Editing a minibinder against phosphoglycolate phosphatase

The target is phosphoglycolate phosphatase from an uncultured Clostridium species.

Target sequence: MKKAVIFDLDGTLIDSELFYLNLLLEFLKGKGMVLSFEEACKTVGAHNSPIWENVARAHGGSISGKALRQEYKDEFERKLRDRELDYSQMQFADVLPVLEKLRADGIRMAIASSSPHRIIRLVVEQQNWGNYFSVLVSGDDFQRSKPDPEIYRYTMKQLGTAPEETLVVEDSTYGIEAGKAAGVMVAARRDLRFGFHQEKADCLFDDMREILPKISDKYV

Starting binder sequence: MKSGYSREILEDHLQFLKRKMKQAKERIIEAIENGASPEELEDLIRQYGSLLEKAIRTIRKLQQA

Modelled complex:
């Protein structure tokens, strides 16, 4: 029986990838720049996307890709500061039933996300998840991001669980790799939109209730 | 605000999903032609279904926009 579940946030607990693509494309549109939806999708899960330099160059090169990316980051930070980011419409319908069941059964739950602390707290607030997660961990606290296992190892330490007592729930290439490198069973939400490599996950699911048998035989 | 997304982004997302679903359907047909096992076909059907669920969610958001 597993004693804890660690959830990734984006693409796992909330359907946020389209939201972030919308923010990117609206930012570029406001600067008179064009990027196709398909090209924008290549930024999902990427650490060092060339998209910023490519877009800047395609539109005259008067601003560098680095400077353009920084302007986007500044605008994102302004939206966060001014509370213009609304995550309330990003629910996966299968999440809340699973959270309720795991809480009722005394399974400890954490979020381990590459997002900044303020984003994680904002999402938890807007989704009314204050009673489900005992541990919230941000990638901002670590020198290395996923696929490095450090975030999952740290989260297990905060939960007080061993790898064999823990389930990681993910969706992305790097997130799955991070969980596996931490020695943990990984269940992945299937997503074929963004070129994720999910074959290293211990199982794929289309409905999050499918993870319950991996936690305990009693859910069969 | 009902959806929180522009109509343009939702339409682009739906078109993107349609292209992915066409490719997934082609993989199913090719697998049948090549004698794929029932287990392989069931996995391909799940892959198609995953894209379809996202398309349905996008259509719902378009109806709210």
């Amino acid at each position: 029986m597993k004693k804890a579940v660690i959830f990734d946030l984006d693409g796992t607990l909330i359907d946020s990838e389209l939201f972030y693509l919308n923010l990117l494309l609206e930012f570029l549109k406001g600067k008179g720049m064009v990027l196709s939806f398909e090209e924008a999708c290549k930024t999902v899960g990427a650490h060092n996307s060339p998209i910023w330099e490519n877009v800047a160059r395609a539109h005259g090169g008067s601003i560098s890709g680095k400077a353009l990316r920084q302007e986007y980051k500044d605008e994102f930070e302004r939206k966060l500061r001014d509370r213009e980011l609304d995550y309330s419409q990003m629910q996966f319908a299968d999440v809340l039933p699973v959270l309720e069941k795991l809480r009722a059964d005394g399974i400890r739950m954490a979020i381990a996300s590459s997002s900044p602390h303020r984003i994680i707290r904002l999402v938890v607030e807007q989704q009314n998840w204050g009673n489900y997660f005992s541990v919230l961990v941000s990638g901002d606290d670590f020198q290395r991001s996923k696929p490095d296992p450090e975030i999952y190892r740290y989260t297990m330490k905060q939960l007080g669980t061993a790898p064999e007592e823990t389930l990681v729930v993910e969706d992305s290439t790097y997130g799955i790799e991070a969980g596996k490198a931490a020695g943990v069973m990984v269940a992945a939400r299937r997503d074929l939109r963004f070129g994720f490599h999910q074959e290293k996950a211990d199982c794929l699911f289309d409905d999050m209730r499918e993870i319950l048998p991996k936690i305990s035989d009693k859910y069969v | 605000m009902k959806s929180g997304y522009s109509r343009e982004i939702l339409e682009d997302h739906l078109q993107f999903l349609k292209r992915k679903m066409k490719q997934a359907k082609e993989r199913i047909i090719e697998a049948i032609e090549n004698g794929a096992s029932p287990e392989e076909l069931e996995d391909l059907i799940r892959q198609y279904g995953s894209l379809l669920e996202k398309a349905i969610r996008t259509i719902r958001k378009l109806q709210q926009a």

All the structures and binding effects described here are predicted by computation, and none has been measured.

The first step makes the edit K20Y in the binder's first helix, where the lysine only grazes the target's L192 and R193. How does the variant fare against the starting design? It is predicted to fare worse. The tyrosine rests against both target residues, so the added contact does not explain the decline. The starting design remains the incumbent, the best so far and the base for the next edit.

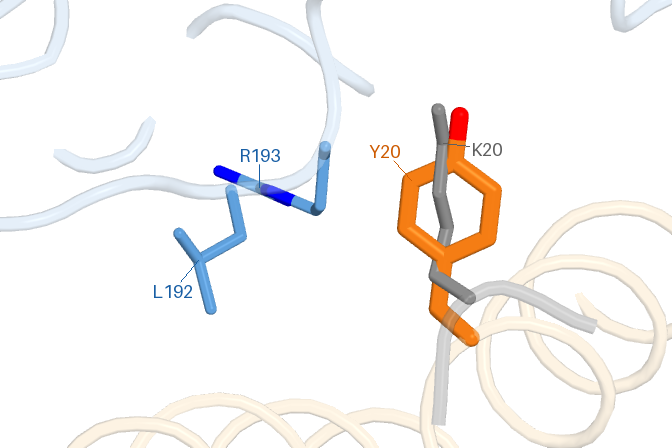
K20Y beside the target's L192 and R193, with the old side chain in gray, the new one in orange and target residues in blue. In every panel, a dashed line is a polar contact in that particular model; only those that persist from model to model count as bonds in the text.

Also in the first helix, the binder's H13 lies against the target's L18 and F37 and hydrogen-bonds to its R193. What verdict would you give H13V? Strongly unfavourable: predicted binding drops sharply, and the binder can no longer be placed reliably on the target. Valine is short, cannot hydrogen-bond through its side chain and suits helices poorly, so it probably fails to bridge the hydrophobic patch and the arginine. H13 stays.

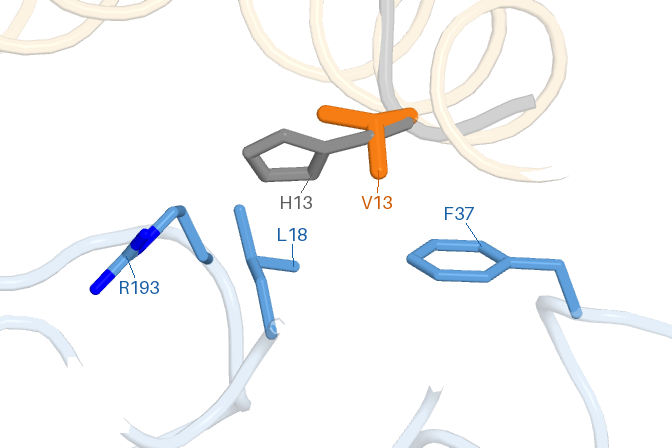
H13V with the target's L18, F37 and R193.

The binder's G4, in the loop before the first helix, just brushes the target's N22. If you tried G4I, what would you anticipate? The prediction is a large improvement. The isoleucine nestles against the target's F19, D86, Q89 and M90, while its backbone hydrogen-bonds to N22 and Q89. It likely fills a partly hydrophobic site that glycine leaves empty, and may also steady the loop. The gain comes even though the binder's E8 now sits near a like charge, the target's E26. G4I joins the incumbent.

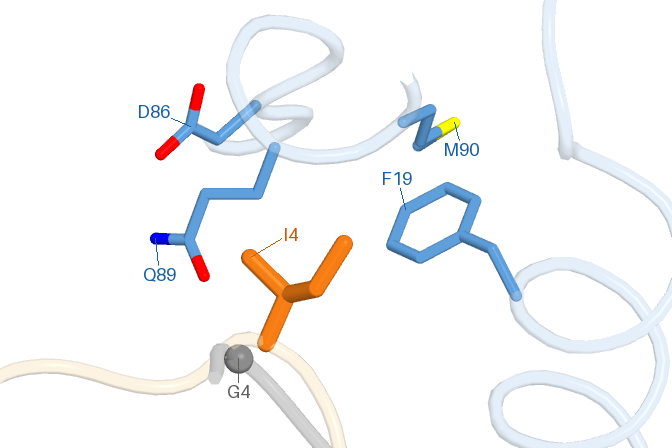
G4I among the target's F19, D86, Q89 and M90.

The next step combines E8I, D12R, R19I and D43K. In the first helix, E8 forms a salt bridge with the target's K29 while lying near E26, D12 leans on the target's F37, and R19 pairs with the target's E38. In the second, D43 has marginal contact with the target's R190. What do these edits do to predicted binding? They weaken it greatly, leaving no dependable model of the complex. Removing the salt bridges and putting a positive charge near R190 could both hurt, but no single edit can be blamed. All four are dropped.

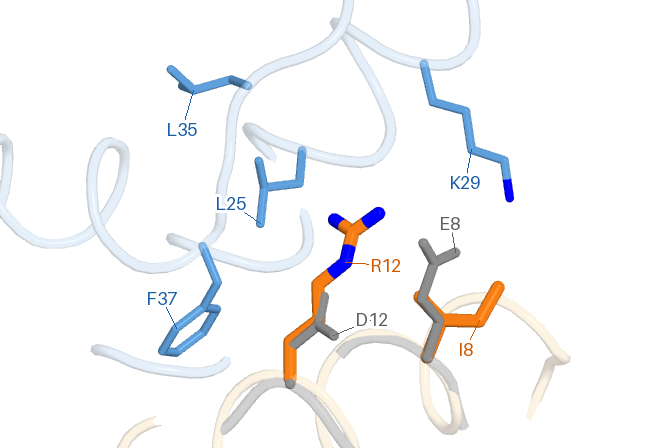
E8I and D12R near the target's L25, K29, L35 and F37, with the variant laid onto the earlier design's pose.

In the binder's second helix, R57 makes a salt bridge with the target's D15, hydrogen-bonds to the backbone of Q91 and touches F92. Does R57Q strengthen predicted binding? No, it stays about the same. The glutamine keeps only a faint contact with D15. The arginine's interactions therefore seem to add little overall, perhaps because pairing charges costs about as much in lost hydration as it returns. The incumbent keeps R57.

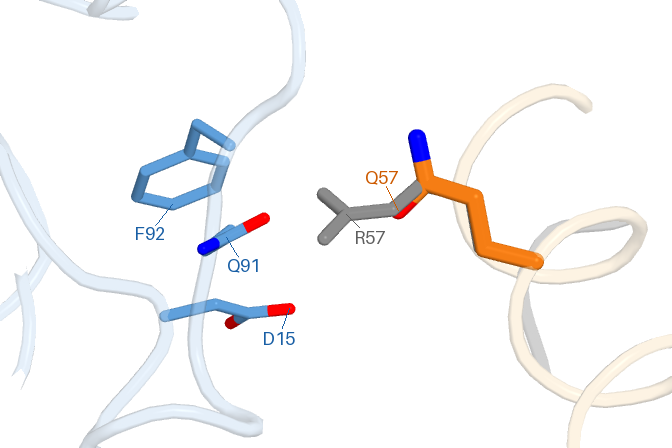
R57Q with the target's D15, Q91 and F92.

Back in the binder's opening loop, Y5 sits against the target's L18 and F19. How does Y5F compare with the incumbent? It is predicted to fare worse. The phenylalanine keeps both neighbours and also touches the target's N22, so the contacts offer no explanation. The missing hydroxyl may suit the partly polar surroundings, although no hydrogen bond from it is identified. The edit is not kept.

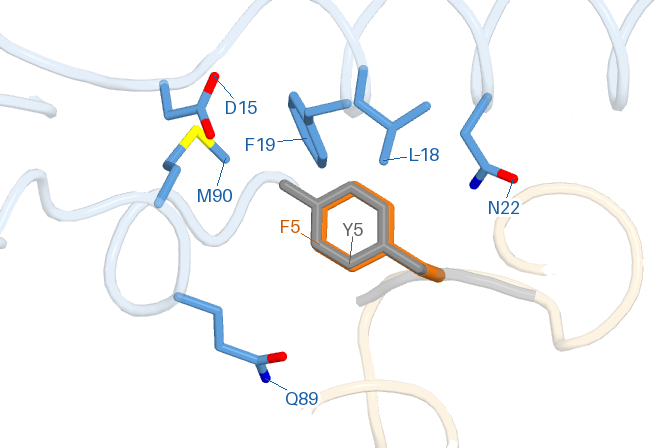
Y5F near the target's L18, F19 and N22.

Y5W replaces the same tyrosine, still lying against the target's L18 and F19, with a larger ring system. What is your verdict? Unfavourable: computed binding goes down. Tryptophan meets the same target residues and reaches no new ones. Together with Y5F, this suggests that the site prefers tyrosine's particular shape and polarity over an aromatic ring in general. Y5 stays.

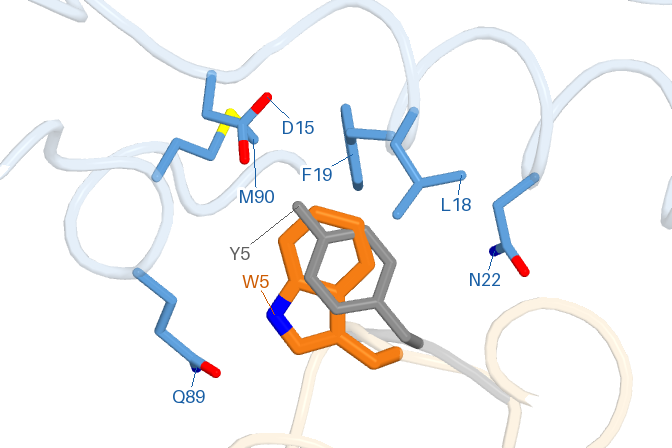
Y5W near the target's L18 and F19.

Now I9M and L51M are made together. The binder's I9, in the first helix, contacts the target's N22 and F37, and L51, in the second, contacts the target's L192. What outcome would you expect? The prediction is a decline. Both methionines retain those contacts, M9 adds the target's L18, and the binder's E8 is no longer close to E26. None of this accounts for the loss. Flexible methionines may cost more to hold in place than branched side chains, but the two edits are not separated, and neither is kept.

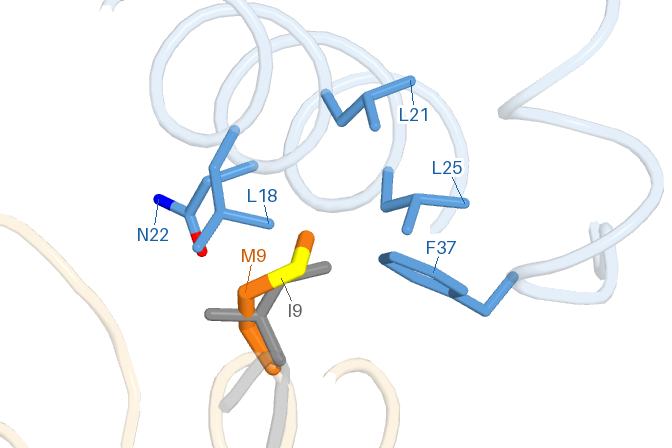
I9M with the target's L18, L21, N22, L25 and F37.

Another step pairs E8Q with R46L. The binder's E8 is attracted to the target's K29 but sits near its E26, and R46, in the second helix, is close to the similarly charged R190 of the target. What does the pair do to binding? Nothing notable; predicted binding holds steady. Q8 has no lasting contact with the target, and L46 only skims R190 and D206. Relief from repulsion may offset the lost salt bridge, or these charges may simply matter little. The incumbent is unchanged.

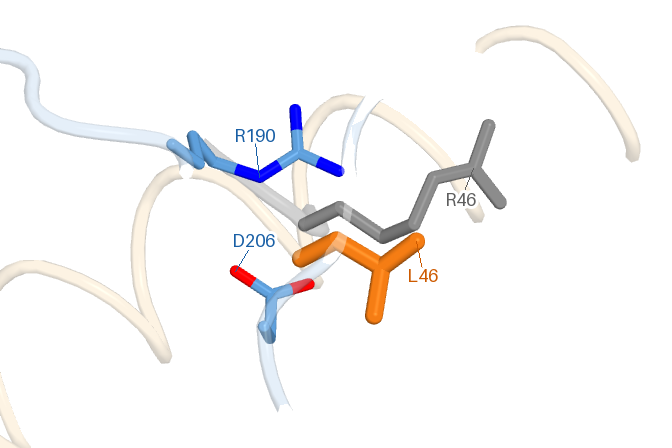
R46L beside the target's R190 and D206.

The binder's F16, in the first helix, is surrounded by the target's F37, E38, C41 and R193. Does F16K strengthen binding? No, binding is predicted to be much weaker, and the modelling settles on no trustworthy arrangement. Although lysine could in principle pair with E38, it gives up a broad hydrophobic ring and brings a positive charge toward R193. The phenylalanine is probably an anchor, and it stays.

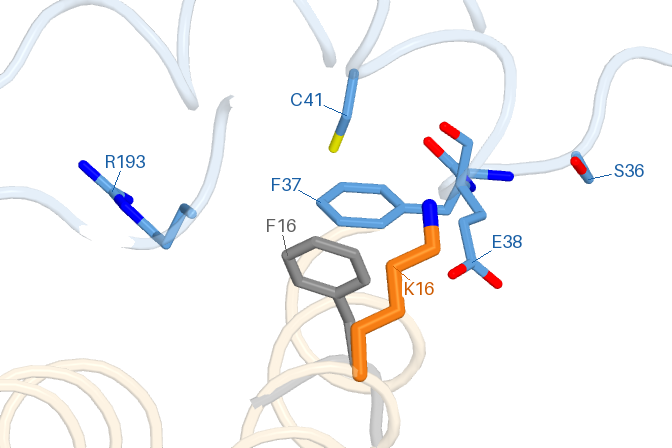
F16K near the target's F37, E38, C41 and R193, with the variant laid onto the earlier design's pose.

D12L and S50W change both binder helices at once. D12 touches the target's F37, and S50 touches its R190. How does this variant fare against the incumbent? It is predicted to fare better. L12 keeps the contact with F37, now with a hydrophobic side chain. W50 spreads along the target loop from R190 through D191 and L192 to R193, and hydrogen-bonds to the backbone of R190. Meanwhile the binder's K54 stops resting on R193, and its R57 leaves F92. Covering the loop is a plausible source of the gain, though the leucine may contribute too. Both edits are carried forward.

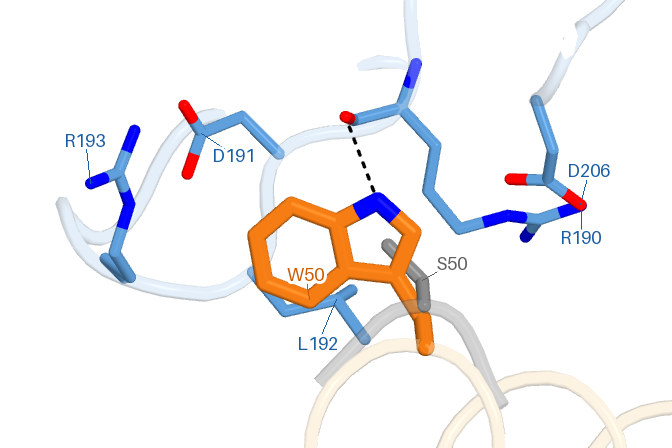
S50W with the target's R190, D191, L192, R193 and D206.

Next come Y5W, S6Y, L51K and K54Y together. In the binder's loop, Y5 contacts the target's L18 and F19, and S6 grazes its N22 and E26. In the second helix, L51 meets the target's L192, and K54 is near the like charge of R193. What verdict would you give the set? Strongly unfavourable: predicted binding falls steeply, with no reliable placement of the binder. Y5W has already lowered predicted binding alone, and a lysine against L192 may compound that, but the individual shares are unknown. The set is discarded.

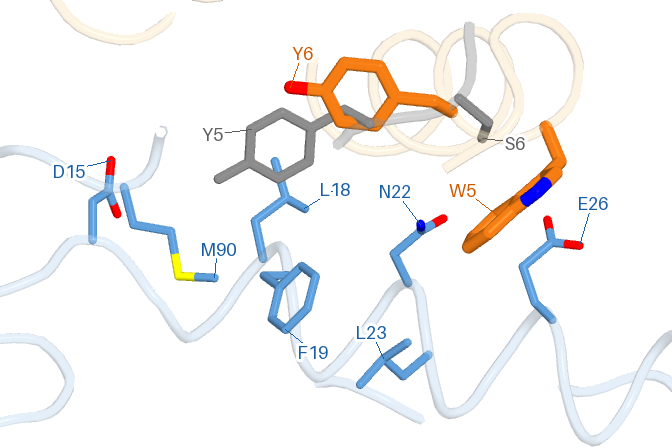
Y5W and S6Y near the target's L18, F19, N22 and E26, with the variant laid onto the earlier design's pose.

Consider F16W, R19H, Q47M and L51Y. The binder's F16 touches the target's F37, E38, C41 and R193, R19 forms a salt bridge with E38, and both Q47 and L51, in the second helix, lie against the target's L192. What would you anticipate? A decline is predicted. W16 retains F37 and R193 but loses E38 and C41, H19 makes no persistent contact, and M47 and Y51 still meet L192. The binder's S6 gains a backbone hydrogen bond to the target's N22, but its H13 loses the hydrogen bond to R193 and its L17 loses touch with that arginine. Bulkier rings may disturb the fit around R193, and the missing salt bridge may add to the cost. None of these edits is adopted.

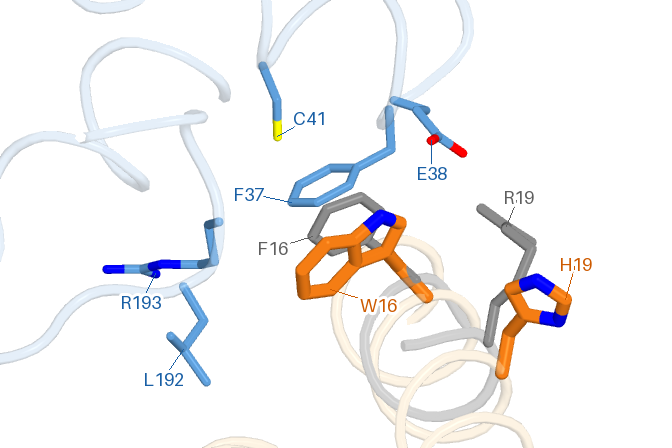
F16W and R19H with the target's F37, E38, C41, L192 and R193.

L12I and W50Y each swap a binder residue for a close relative. L12 touches the target's F37, while W50 covers the target loop from R190 to R193 and hydrogen-bonds to the R190 backbone. What do they do to binding? They are predicted to weaken it greatly. I12 still meets F37. Y50 lies along R190, D191 and L192 and hydrogen-bonds to D191 and R193, but loses the backbone bond and the packing against R193. Elsewhere, the binder's D43 gains a salt bridge with R190, and its I9 loses the target's L18. Tryptophan's broad face may be worth more than the new polar contacts, or isoleucine may sit less well in the helix. L12 and W50 remain.

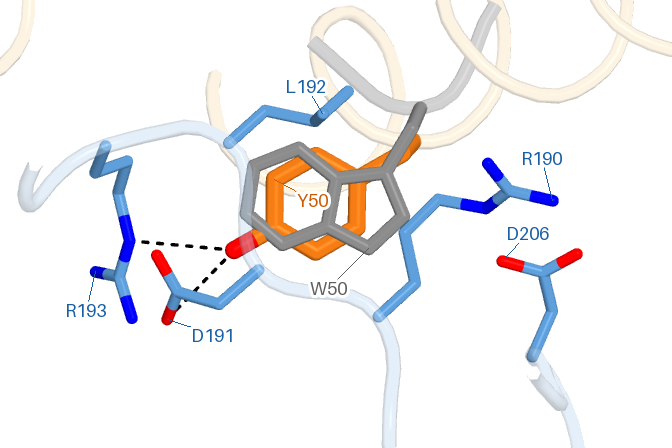
W50Y with the target's R190, D191, L192, R193 and D206.

This step combines M1K, I9F, H13Y and E53R. The binder's M1, at the tip of the loop, touches the target's Q89, and I9 contacts its L18, N22 and F37. H13 lies against L18 and F37 and hydrogen-bonds to R193, while E53, in the second helix, has no regular target partner. Do these edits strengthen binding? Yes, they are predicted to. F9 keeps the isoleucine's contacts and extends to the target's L21 and L25. Y13 preserves the histidine's interactions and also rests against R193. K1 has no stable contact, and R53 only brushes the target's D206. The binder's Y5 gains N22, while its L12 loses F37 and its L17 loses R193. The new rings probably fill the hydrophobic surface more fully, though no edit is tested alone. All four enter the incumbent.

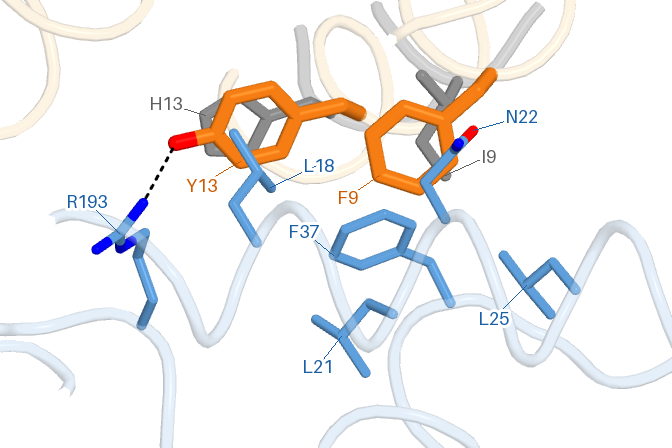
I9F and H13Y with the target's L18, L21, N22, L25, F37 and R193.

That incumbent is the best design overall, carrying M1K, G4I, I9F, D12L, H13Y, S50W and E53R. It is predicted to bind far better than the starting design, and its interface is modelled with confidence.

Final binder sequence: KKSIYSREFLELYLQFLKRKMKQAKERIIEAIENGASPEELEDLIRQYGWLLRKAIRTIRKLQQA

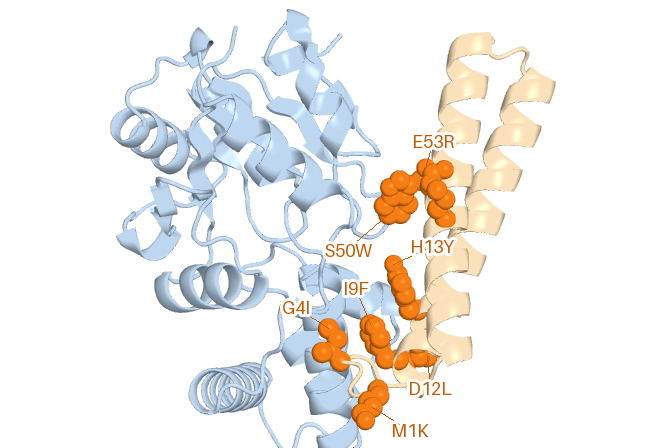
The whole final complex, with the target in pale blue, the binder in pale orange and the side chains that differ from the start as orange spheres.

For this target, the predictions favor a binder that covers the hydrophobic surface around L18, F19 and F37 together with the loop from R190 to R193. The clearest single-edit evidence supports isoleucine at binder position 4 against the target's F19 and M90, tyrosine at 5 against L18 and F19, and phenylalanine at 16 beside F37 and C41. Position 13 appears to want a ring that can also hydrogen-bond to the target's R193, as histidine and tyrosine do. Combined edits lend less direct support to phenylalanine at 9, leucine at 12 and tryptophan at 50. Leucine at 51, against the target's L192, and arginine at 19, paired with its E38, are prudent to keep, although neither is changed in isolation.

The predictions argue against valine at binder position 13, lysine at 16, tyrosine at 20 and either phenylalanine or tryptophan at 5. They are more tolerant of losing the charge at 57, or at 8 and 46 together. Overall, they favor well-fitted hydrophobic and aromatic side chains at the main positions, and an extra contact or salt bridge does not by itself promise better predicted binding.